Our target is a PqqD family protein from Ignicoccus, or possibly one domain of it.

Here is its sequence: MLRAEGEVIRVEGNKALLRKGKRKFEMGLGALLLWEAFKEGATVEEVRAQIIALTGMSRDEAERIVHEFVSIGMKSGLIVAPSP

And here is the starting nanobody, numbered sequentially along the chain: DVQLVESGGGSVQAGGSLRLSCAASGKPLRNLAVGWFRQAPGKEREGVAAGYFRLDITYYADSVKGRFTVSLDNAENTVYLQMNSLKPEDTALYYCAAARDPAAVPDDPEEYDYWGQGTQVTVSS

The two are predicted to dock like this:
């Protein structure tokens, strides 16, 4: 179970500005939707299934995109693993 | 293997603009974390801007936010740093860098695997 953490400072046009600690991140709306998919807690498998349903991309591409986003997010603190 | 070549440096008066280019061979930059770093004489190398363009995630140092923009031309496999409203304190040797790990900490030069040789930017008052 993974959870999004951090603060959306603003959304302007097709970009969002997020903050976690001292770092600020600018991301497109696709990345923001991935981040928000974890806001209430989700597994990687749940989010991957949502991305496939929404976009029709292959399972392999969805797996790669979600894995890369989670890797970036966990290292930056935007995604956390609160258990145990 | 990845080779990075920067260009576009030069001298400009304060308030001016420059666009730096970083052309890559070997691997698509879209699949790498790409960063711009700078180093002024007597100072440590610092992160300026970075991006992982597959996911459209970018980072900017507070000192350049709003003035600098990083972007990718995927067809030319070239990343750009557009520098506007330049100040004398922006004077430095600018480096393009890339990391195989998309989760590379954007302002940590030790996280980056490939480096260009740098291009000089000089901003006079």
């Amino acid at each position: 179970m993974l959870r999004a953490e951090g603060e959306v400072i603003r959304v302007e046009g097709n970009k969002a500005l997020l903050r976690k600690g001292k770092r600020k991140f600018e991301m497109g709306l696709g990345a923001l939707l991935l981040w928000e998919a974890f806001k209430e807690g989700a597994t990687v498998e749940e989010v991957r299934a949502q991305i496939i349903a929404l976009t029709g991309m292959s399972r392999d591409e969805a797996e790669r995109i979600v894995h890369e986003f989670v890797s970036i997010g966990m290292k930056s603190g935007l995604i956390v693993a609160p258990s145990p | 293997d990845v080779q990075l070549v920067e260009s576009g440096g030069g001298s400009v008066q304060a308030g001016g603009s420059l666009r730096l280019s970083c052309a890559a061979s070997g691997k698509p930059l879209r699949n790498l974390a790409v960063g711009w770093f700078r180093q002024a004489p007597g100072k440590e190398r610092e992160g300026v801007a970075a991006g992982y363009f597959r996911l459209d995630i970018t980072y900017y140092a507070d000192s350049v936010k709003g003035r600098f923009t990083v972007s990718l031309d995927n067809a030319e496999n070239t990343v750009y740093l557009q520098m506007n409203s330049l100040k004398p304190e922006d004077t430095a040797l600018y480096y393009c860098a890339a990391a195989r790990d998309p989760a590379a900490v954007p302002d940590d030069p030790e996280e980056y695997d490939y480096w260009g040789q740098g291009t000089q930017v000089t901003v006079s008052s």

Every structure and binding effect we discuss comes from prediction, not measurement.

We begin with V105A, in the nanobody's CDR3. After this replacement, the binder shows a predicted gain in affinity over the starting design. The valine only grazes the target's R23 and K75, and the alanine just brushes K75, while the binder's A103 loses its contact with that lysine. These contacts don't explain the gain, but the mutant becomes our working design.

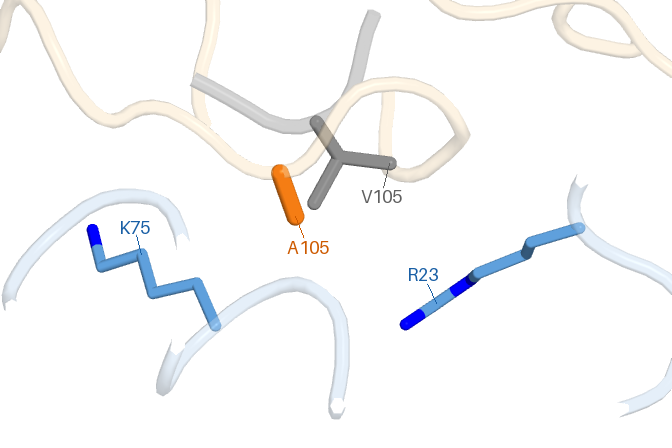
V105A beside R23 and K75, with the old side chain in gray, the new one in orange and target residues in blue. Dashes in these pictures mark polar contacts in a single prediction; the text counts only contacts that most of the models share.

Now take Y52R, in CDR2. One would expect this mutant to bind far more weakly than the working design. The tyrosine rests against I72 on a target helix, and with arginine the complex can no longer be modelled reliably. Presumably a flexible, charged side chain is a poor substitute for a ring on that hydrophobic surface. We keep the tyrosine.

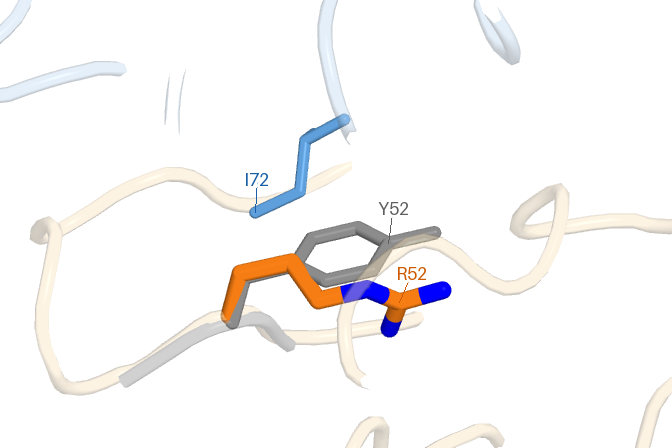
Y52R with the target's I72.

What D56E does, basically, is leave predicted binding as it was. This CDR2 aspartate forms a salt bridge with the target's K15 and lies against G28, hydrogen bonding to its backbone. The longer glutamate retains only the backbone-to-backbone bond, while the binder's Y60 picks up contact with the target's E26. So the aspartate's exact contacts seem dispensable, at least with another acid in its place. We stay with D56.

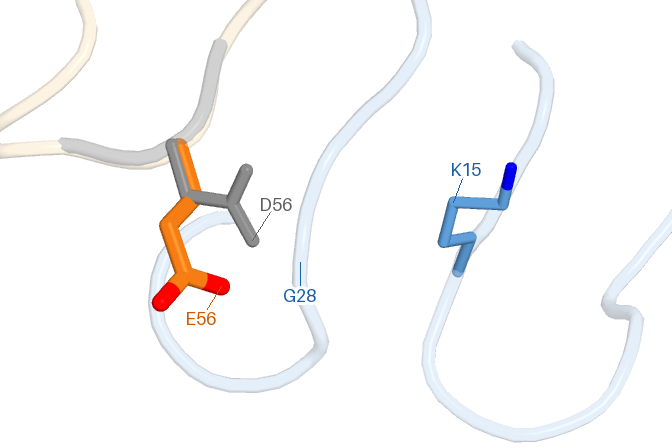
D56E with the target's K15 and G28.

After D107S, back in CDR3, the model shows a loss in affinity relative to the working design. The aspartate pairs with R23 on a target strand, whereas the short, neutral serine makes no lasting contact. The binder's A103 regains the target's K75, but that apparently cannot make up for the salt bridge, and we set this mutant aside.

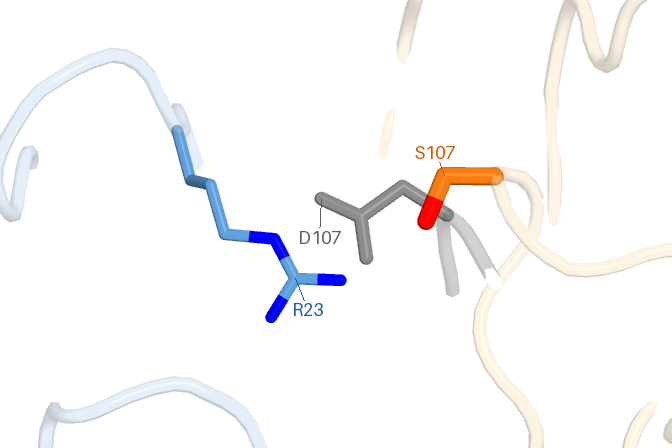
D107S with the target's R23.

With A103P, also in CDR3, one would expect much weaker binding. The alanine sits against S71 and I72 of the target helix, and the proline mutant has no trustworthy docked structure. Proline restricts the backbone and removes its amide hydrogen, so it may distort the loop where it meets the helix. The alanine stays.

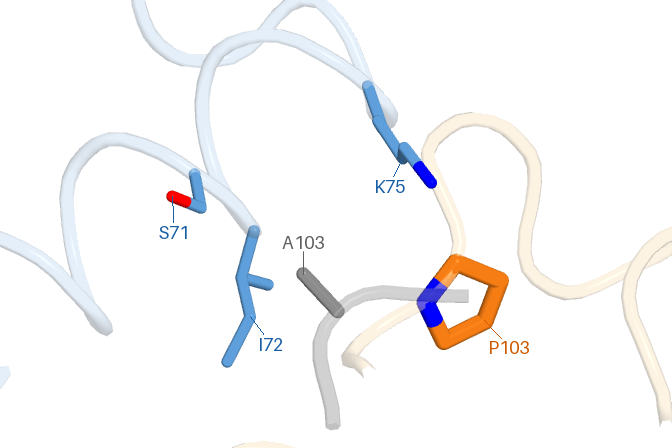
A103P laid onto the earlier design's pose, with the target's S71, I72 and K75.

Moving to CDR1, what A33R does is sharply reduce predicted binding. The alanine has no persistent contact with the target, yet arginine leaves the binding orientation uncertain. No lost contact explains this, though a long, charged side chain might crowd the neighboring binder loops. We keep A33.

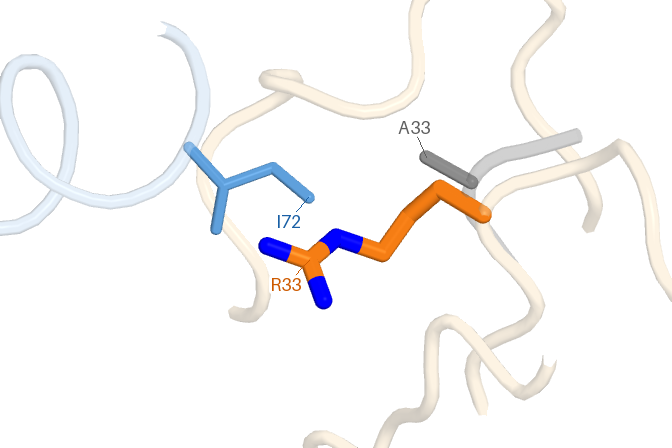
A33R with the target's I72.

After Y52L, the binder shows a large drop in computed affinity. Leucine might seem a natural partner for the target's I72, but as with arginine, no dependable complex emerges. Being hydrophobic is evidently not enough, and the shape of the tyrosine ring probably matters. The working design is unchanged.

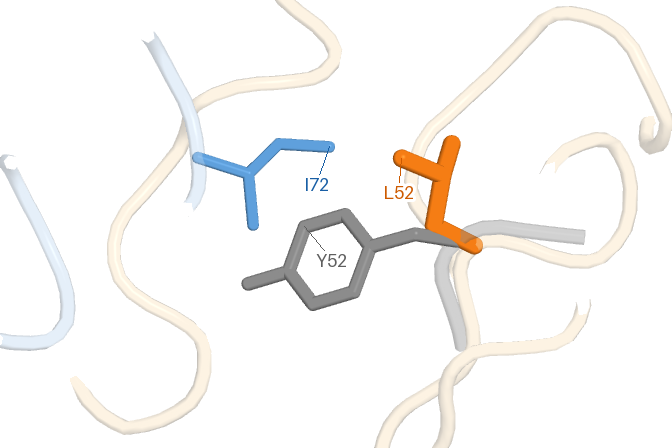
Y52L with the target's I72.

One would expect the D56N mutant to bind far more weakly than the working design. Asparagine is almost the same shape as the aspartate that meets the target's K15 and G28, yet the model cannot settle on a binding mode. Remember that glutamate is tolerated even without the salt bridge. The likely requirement is therefore negative charge near this part of the target, and we retain D56.

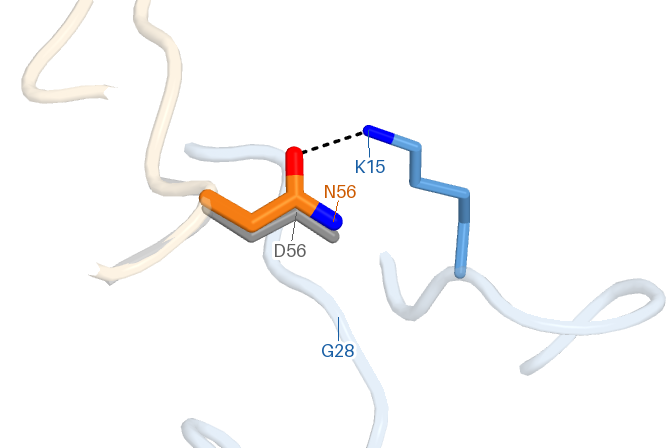
D56N with the target's K15 and G28.

What D107E does is leave computed binding about where it was. Glutamate preserves the aspartate's salt bridge to the target's R23, and the binder's A103 again touches the target's K75. Serine restores that A103 contact too, so the difference between those mutants points to the charge pair. With nothing gained, we keep the aspartate.

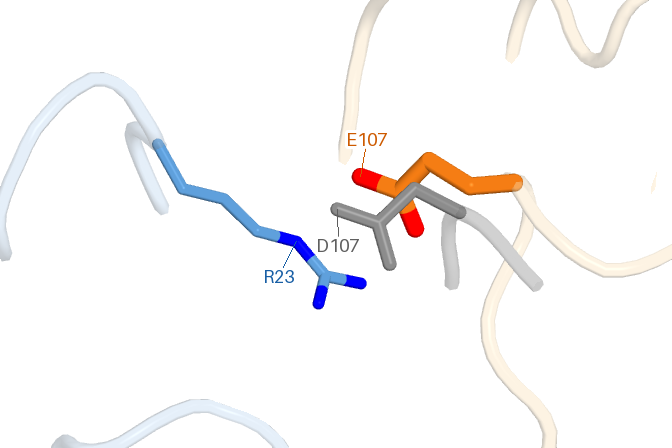
D107E with the target's R23.

After R54N, in CDR2, we see a large predicted gain in affinity. In the working design, the arginine forms a salt bridge with the target's E68. Asparagine only skims that glutamate, and the binder's L55 gains contact with the target's I72.

Why would giving up a salt bridge help? In the starting model, this arginine lies close to the target's R64, another positive charge. A shorter, neutral residue may relieve that repulsion and let the loop settle against the helix. This mutant becomes the working design.

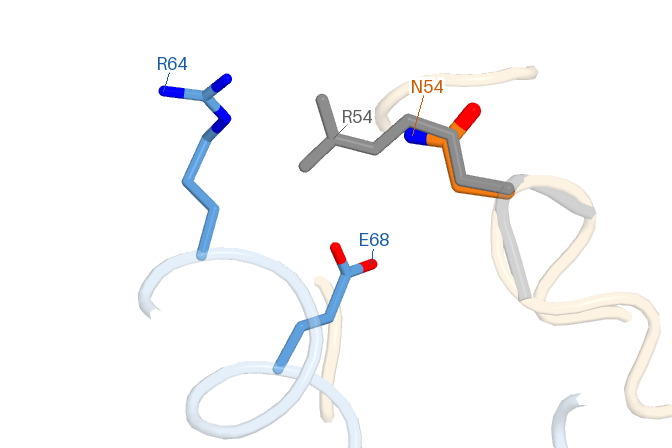
R54N with the target's R64 and E68.

For A103W, one would expect far weaker binding than the working design offers. The alanine fits against the target's S71 and I72, and with tryptophan we get no reliable placement of the nanobody. The large, rigid indole probably cannot be accommodated so close to the helix, so we drop this mutant.

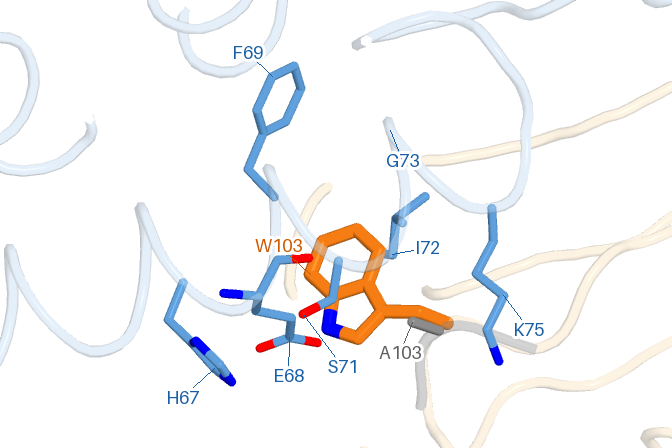
A103W laid onto the earlier design's pose, with the target's H67, E68, F69, S71, I72, G73 and K75.

What P102S does, one position earlier in CDR3, is greatly boost predicted binding. The proline makes only glancing contact with the target's E68 and I72. Serine nestles against both and hydrogen bonds to E68, something proline has no donor for.

The rest of the loop adjusts too. The binder's P106 gains contact with the target's R23 and S76, while D101 loses a salt bridge to the target's K75 and A103 loses touch with I72. The new hydrogen bond and a freer backbone may both contribute. We carry S102 into the working design.

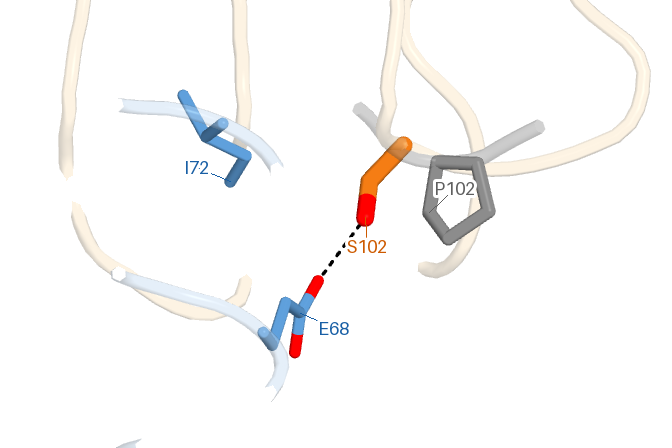
P102S with the target's E68 and I72.

After T58V, in CDR2, the binder's modelled affinity is on a par with the working design. Threonine pairs backbone to backbone with the target's E26 and also offers its hydroxyl to that residue's backbone. Valine has a similar shape without the hydroxyl, and keeps just the main-chain pairing, which seems sufficient. We leave the threonine in place.

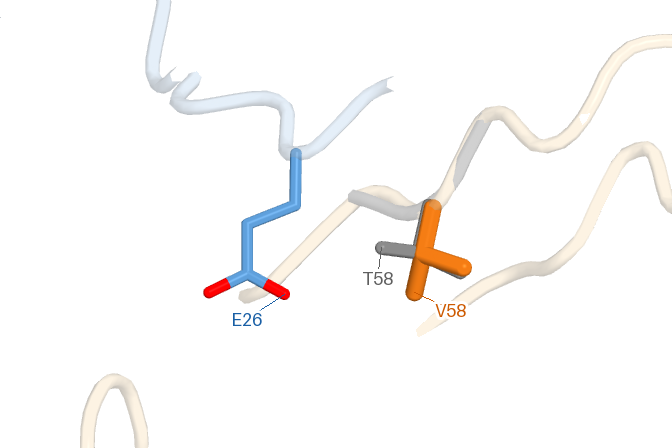
T58V with the target's E26.

One would expect the A103I mutant to bind about as tightly as the working design. The alanine now touches only the target's S71, and isoleucine reaches K75 as well. In exchange, the binder's S102 loses contact with I72 and its P106 with R23. So there is room for some extra bulk, but the gains and losses appear to cancel, and we keep alanine.

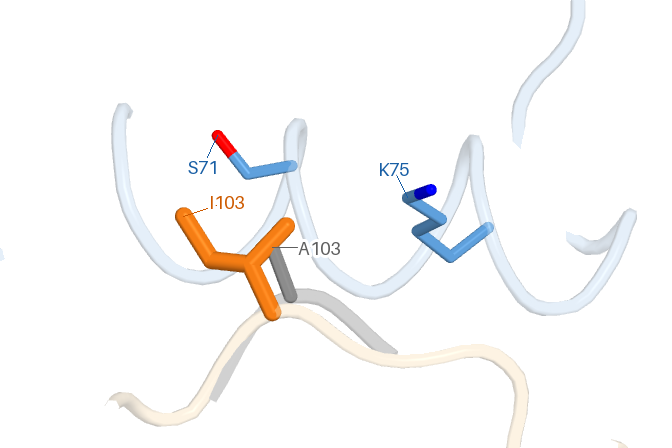
A103I with the target's S71 and K75.

What D107Y does is cut predicted binding substantially. Tyrosine lies against the target's R23 and hydrogen bonds to the backbone of K75, but the salt bridge is gone. The binder's A103 and E111 gain contacts with I72 and K75 respectively, while its S102 slips off I72 and its P106 off R23. As with serine, losing the charge is the likely cost, perhaps compounded here by a ring that displaces the loop. We keep D107.

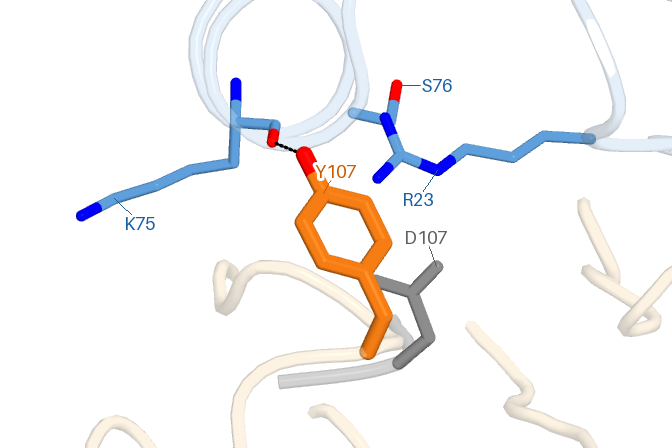
D107Y with the target's R23, K75 and S76.

After Y52W, the binder shows a loss in predicted affinity, though a smaller one than with arginine or leucine. Tryptophan still rests on the target's I72, but the binder's S102 loses contact with I72 and its P106 with R23. An aromatic ring seems to preserve the docking, while the larger one may nudge CDR3 out of place. The tyrosine stays.

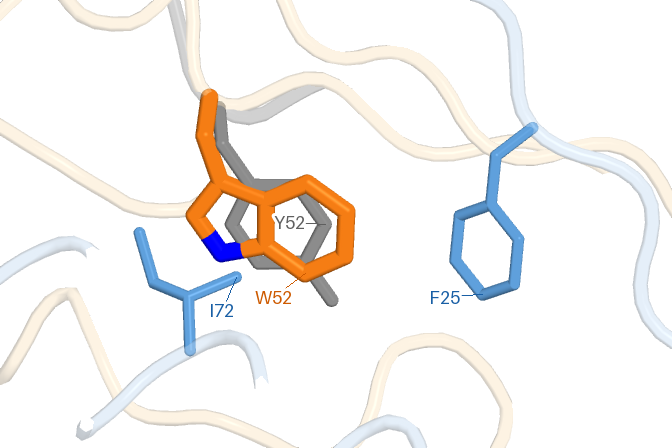
Y52W with the target's F25 and I72.

The best design overall thus carries V105A, R54N and P102S. It is predicted to bind far better than the starting nanobody, and its interface is modelled with confidence.

Here is its sequence: DVQLVESGGGSVQAGGSLRLSCAASGKPLRNLAVGWFRQAPGKEREGVAAGYFNLDITYYADSVKGRFTVSLDNAENTVYLQMNSLKPEDTALYYCAAARDSAAAPDDPEEYDYWGQGTQVTVSS

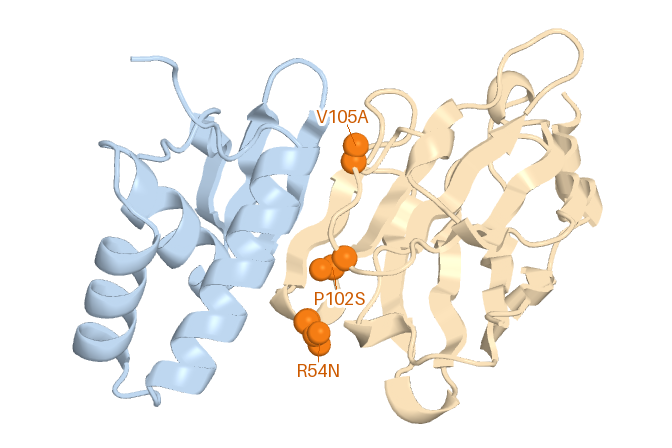
The final complex, with the target in pale blue, the binder in pale orange and the side chains that differ from the start as orange spheres.

So what does this target want? On its helical surface, the predictions favor tyrosine at binder position 52 against I72, a small hydrogen bond donor at 102 facing E68, and neutral asparagine over arginine at 54. Alanine is preferred to valine at 105, and either alanine or isoleucine suits 103. The binder's L55 and I57, which we have not varied, cover the target's F69.

Along the target's strands, the predictions favor acids at binder positions 56 and 107, near K15 and R23, with backbone pairing from 56 and 58 to G28 and E26. The final model also has untested support from the binder's Y59 and P106 against F25, and salt bridges from its D62, K65 and E111 to the target's K24, E26 and K75.

The replacements to avoid, by these predictions, are those that neutralize 56 or 107, take the tyrosine from 52, put proline or tryptophan at 103, or bring arginine to 33.